User: The target is the ATP-dependent Clp protease adapter protein ClpS from Alphaproteobacteria.

Target sequence: MSDIDTKPQAVERTKTKQPPLYKVILLNDDYTPREFVVVVLKAVFRMTEEQSYRVMMTAHQLGVCVVATYTRDIAESKTTEANDMGRSAGHPLEFSTEPEE

Starting nanobody: EVQLVESGGRLVRTGGSLRLSCAASGRTSNIYSMGWFRQAPGKEREVVAAISIRTGGTWHADFVKGRFTISRDNAKNTVYLQMNSLKPEDTAVYYCAAKTISPGFTYVSDYWGQGTQVTVSS

Reply: Every structure and binding effect discussed here is computed, not measured.

User: Numbering each chain sequentially, what do the nanobody substitutions T55S, F105G and S109Y do?

Reply: They bring a large predicted loss. In the starting design, T55 rests against target N83, F105 covers target I25, L27, S96 and E98, and S109 has no steady partner. The variant cannot be placed reliably on ClpS, and no single substitution can be blamed.

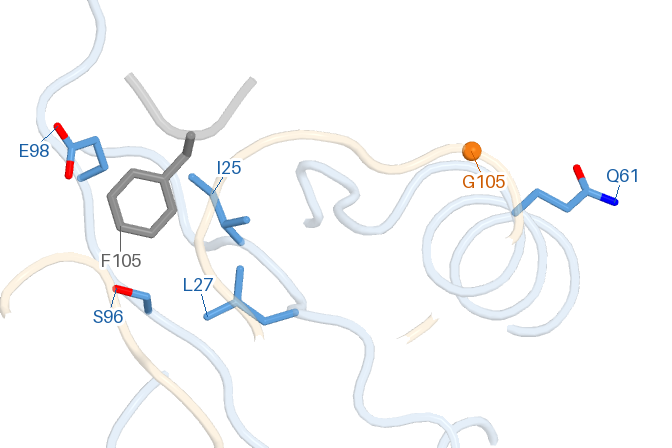
F105G overlaid on the earlier pose, with the old side chain gray, the new residue orange and target I25, L27, S96 and E98 blue. The close-ups each come from a single predicted structure, whose polar contacts are dashed; some don't hold up in repeat predictions, and the text doesn't count them.

User: What about R54H, K99H and F105Q?

Reply: The modelled interface deteriorates sharply, leaving no dependable pose. R54 and K99 originally form salt bridges with target E94 and D30, which mostly neutral histidines would probably not maintain.

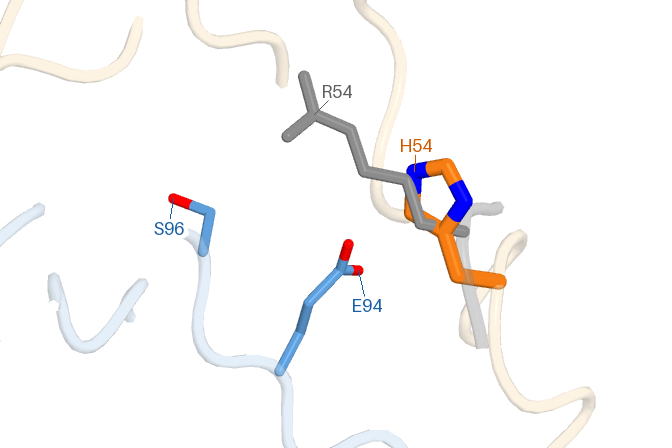
R54H beside target E94 and S96.

User: And S33E, T55S and V108T?

Reply: This is a predicted gain, and becomes the running best. S55 keeps the contact with target N83 and adds hydrogen bonds to target R87 and the L93 backbone. E33 only brushes ClpS, and T108 meets target G63 as valine does. The R54 backbone gains a hydrogen bond to target E94, while binder Y32 loses one to target N28. The added CDR2 bonds may explain the gain, though no substitution is isolated.

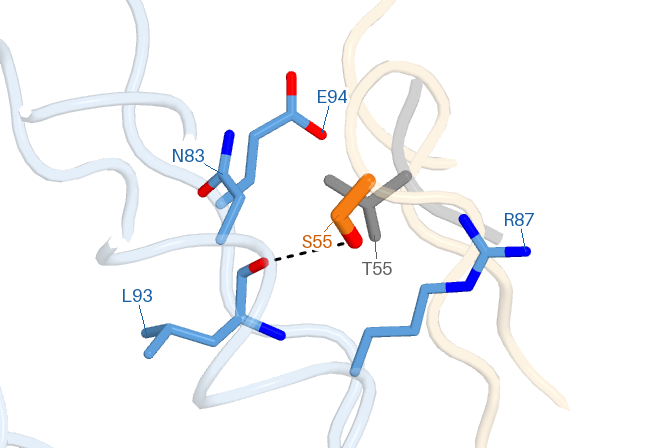
T55S among target N83, R87, L93 and E94.

User: From there, how do S52D and S55R fare?

Reply: They are predicted to weaken binding greatly, with no reliable placement. S52 hydrogen-bonds to target E94, which could repel aspartate, and arginine may be too long for the space S55 occupies by target N83.

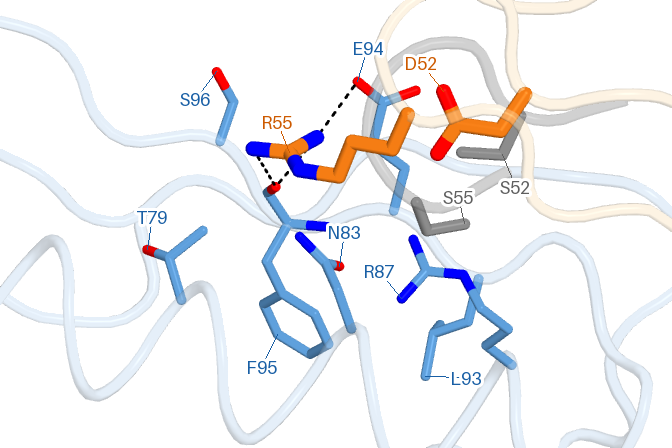
S52D and S55R near target N83, R87 and E94.

User: What if S55R comes with W59R?

Reply: That variant is far inferior by the score, and its pose is uncertain. Besides replacing the hydrogen-bonding serine, it removes an aromatic ring that lies against target Y31 and P92. Either change could matter.

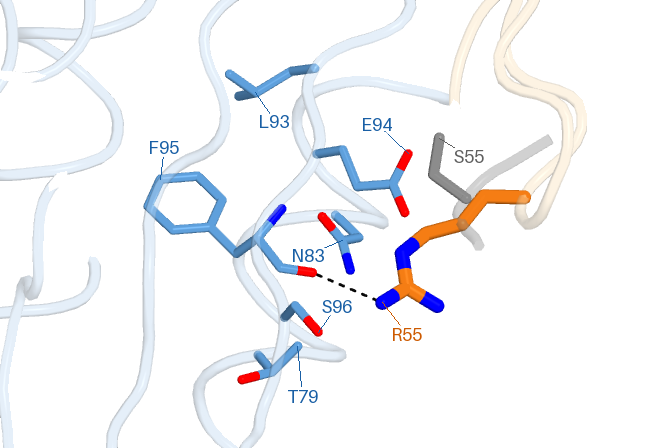
S55R with target N83, L93 and E94.

User: How about S52H, R54S and W59F?

Reply: The predicted loss is large. The original three CDR2 residues together engage target Y31, P92, E94 and S96. Without a trustworthy new pose, it is unclear which contacts fail.

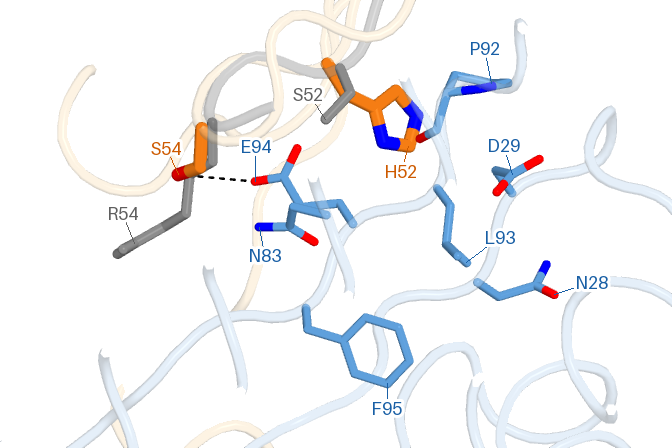
S52H and R54S near target P92, L93 and E94.

User: What happens with A50W, G57M and G104H?

Reply: The modelled interface deteriorates severely, and no convincing pose emerges. A50 sits against target Y31, G57 skims target R87, H91 and P92, and G104 skims target K23 and E98. Larger side chains plausibly crowd one or more of these sites.

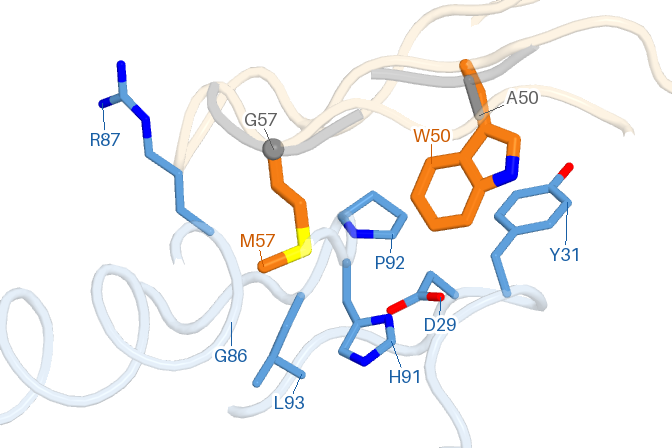
G57M and A50W overlaid on the earlier pose, with target Y31, R87 and P92.

User: And Y32R with I53N?

Reply: Binding is predicted to weaken markedly, with no settled orientation. Y32 lies against target L27, a hydrophobic partner that probably suits arginine poorly. I53 bonds to target E94 through its backbone, so the effect of changing its side chain is less clear.

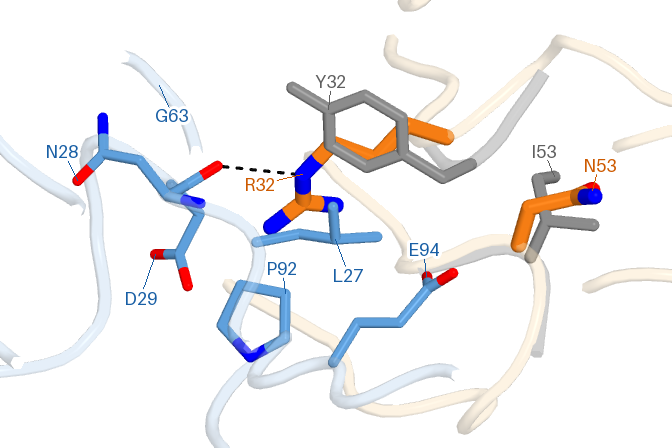
Y32R and I53N near target L27, N28 and E94.

User: What do R54Y, T106S and Y107K give?

Reply: A predicted loss. Y54 retains arginine's contacts with target E94 but lacks its hydrogen bond to target S96. Binder positions 106 and 107 also lose their light contact with target V64.

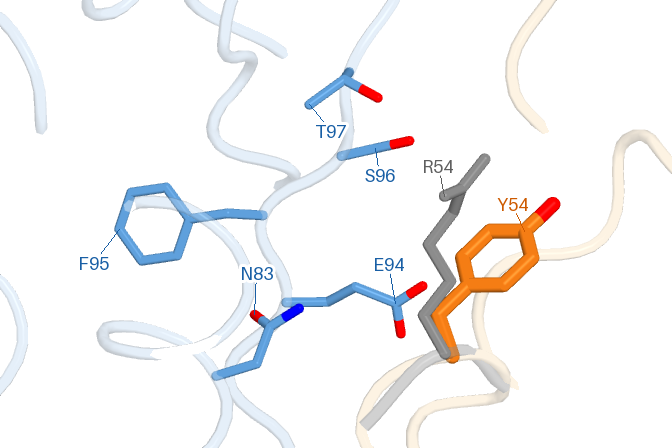
R54Y beside target E94 and S96.

User: What does F105G do alone?

Reply: The modelled interface improves, making this the running best. Phenylalanine's packing against target I25 and E98 dwindles, and binder I101 loses contact with target V64, but the G104 backbone gains a hydrogen bond to target K23. Glycine may let CDR3 bend to make that bond. The first variant's loss therefore may reflect S109Y or that particular combination.

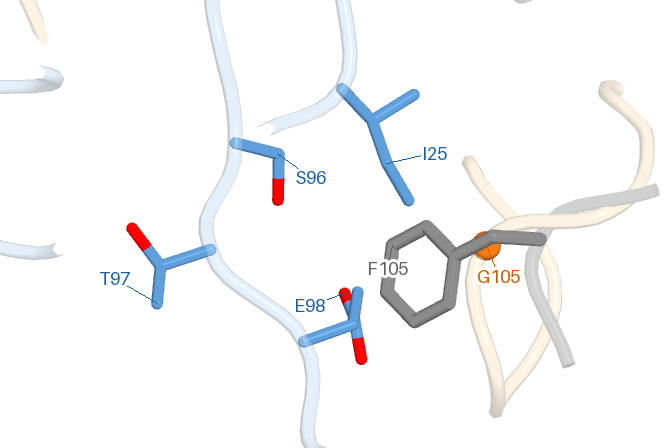
F105G with target I25, S96 and E98.

User: And G105F together with T106V?

Reply: The pair is inferior by the score. V106 contacts target V64 more fully than threonine does, but F105 only grazes target E98, and the bond from G104 to target K23 disappears. This fits the idea that loop shape matters more than bulk here.

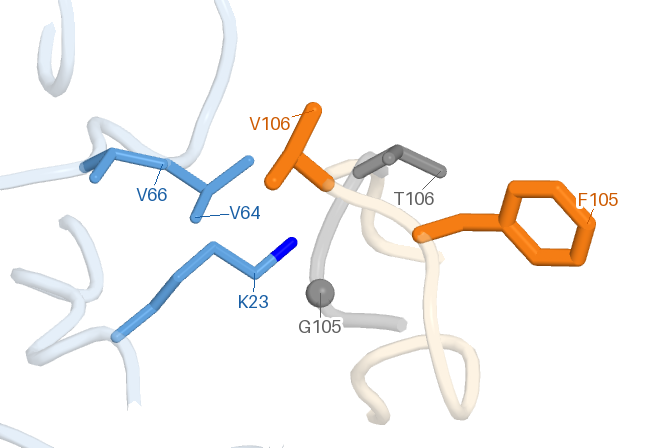
G105F and T106V near target K23, V64 and V66, with the old binder overlaid on the new pose.

User: How do I53V and R54L compare?

Reply: They are predicted to weaken binding. Both new residues make backbone hydrogen bonds to target E94, but leucine cannot keep arginine's salt bridge to it, a possible cause.

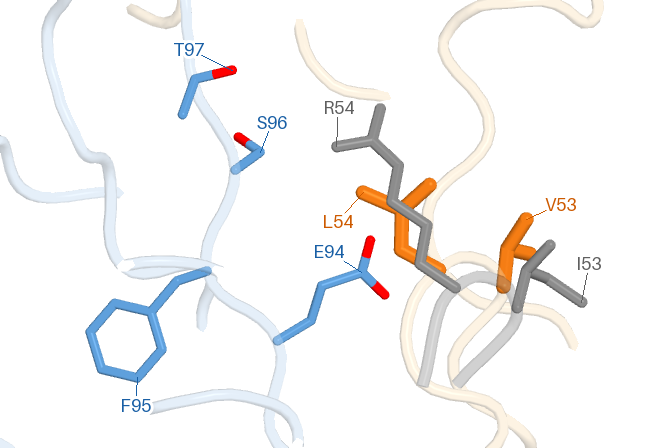
R54L and I53V beside target E94 and S96.

User: What about S55D and G56D?

Reply: The result is a large predicted loss. D55 forms a salt bridge with target R87 but gives up serine's contact with target N83, while D56 has no steady partner. Binder S52 also loses its packing against target P92. The salt bridge and new contacts elsewhere apparently cannot offset a disturbed CDR2.

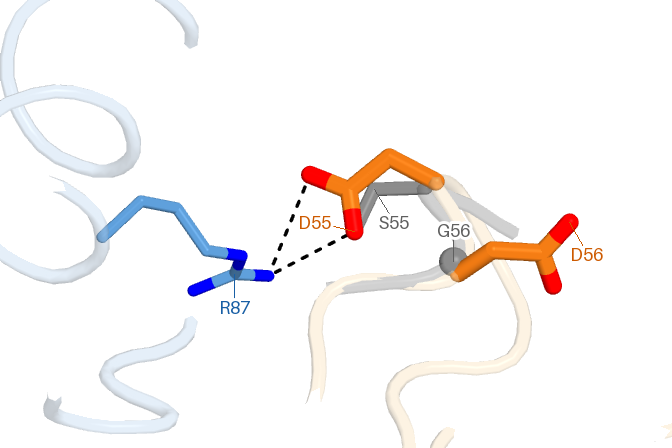
S55D and G56D near target R87, with the old binder overlaid on the new pose.

User: What follows from S52G and I101V?

Reply: A large predicted gain, and a new running best. G52 surrenders serine's hydrogen bond to target E94, but S55 now bonds to that residue through both backbone and side chain. V101 keeps isoleucine's contact with target L27. Removing a side chain may let CDR2 settle more favorably, although the two substitutions cannot be separated.

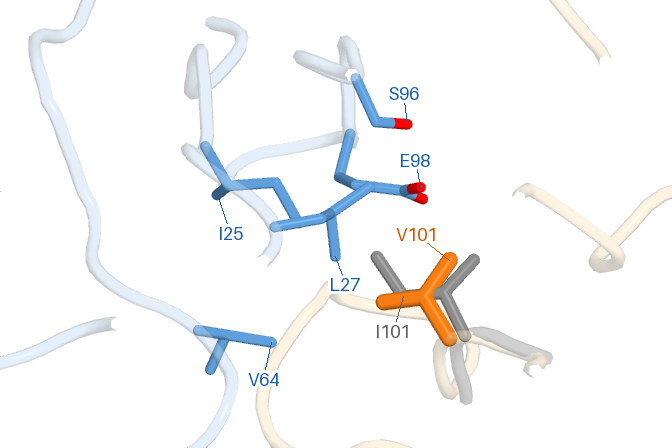
I101V among target I25, L27 and V64.

User: How do E33N, S55T and T108V fare?

Reply: They are far inferior by the score. T55 still meets target N83 but loses serine's hydrogen bonds to target R87 and L93 and its side-chain bond to target E94. N33 remains peripheral, V108 rests on target G63, and binder K99 regains its salt bridge with target D30. Threonine's extra methyl may disrupt the CDR2 bonds, though the other substitutions could contribute.

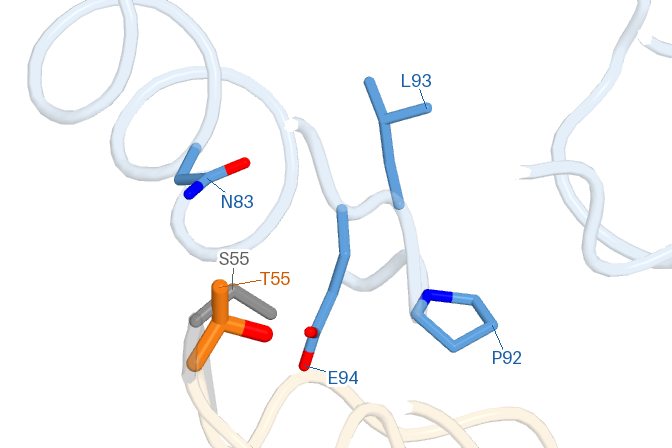
S55T among target N83, P92, L93 and E94.

User: And Y32I alone?

Reply: The modelled interface deteriorates greatly. Tyrosine spans target L27 and E94, whereas isoleucine reaches only L27. Hydrophobicity alone seems insufficient without the ring's reach.

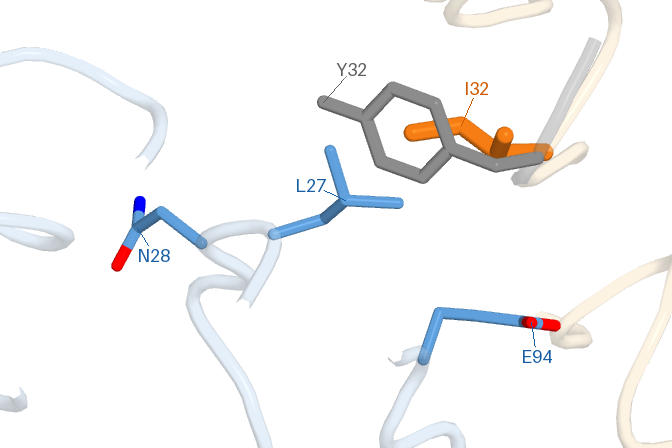
Y32I beside target L27, N28 and E94.

User: What about Y32N, E33Y and G57S?

Reply: Binding is predicted to weaken substantially, and no reliable pose results. Losing the Y32 ring is a plausible cause, but the other substitutions also add bulk where the nanobody skims ClpS.

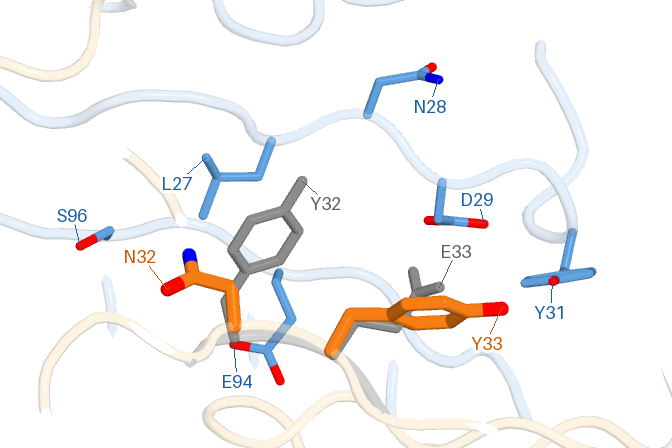
Y32N and E33Y overlaid on the earlier pose, with target L27, N28, Y31 and E94.

User: Which design is best overall?

Reply: The one carrying S33E, S52G, T55S, I101V, F105G and V108T. It is far superior to the start by the score, with a confidently predicted interface.

Final sequence: EVQLVESGGRLVRTGGSLRLSCAASGRTSNIYEMGWFRQAPGKEREVVAAIGIRSGGTWHADFVKGRFTISRDNAKNTVYLQMNSLKPEDTAVYYCAAKTVSPGGTYTSDYWGQGTQVTVSS

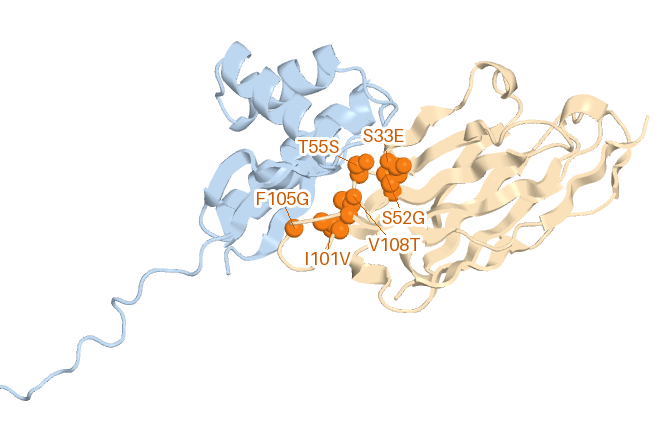
The final complex, with ClpS pale blue, the nanobody pale orange and side chains that differ from the start as orange spheres.

User: What does this target want from a binder?

Reply: The predictions favor a CDR2 whose backbone at positions 53 to 55 hydrogen-bonds to target E94. Small, polar S55 also engages target N83, R87 and L93, while long, basic R54 reaches target S96. Aromatic residues are favored on either side: Y32 against target L27 and E94, and W59 against target Y31 and P92. Compact hydrophobic residues complete the surface, with V47 and A50 on target Y31 and V101 on target L27.

Glycine is favored at binder position 105, where it may help G104 bond to target K23, and at 52 when paired with V101. The predictions argue against replacing Y32 and, less certainly because those substitutions come in groups, against replacing R54 or W59, putting charge or bulk at 52 or 55, or enlarging A50, G57 and G104.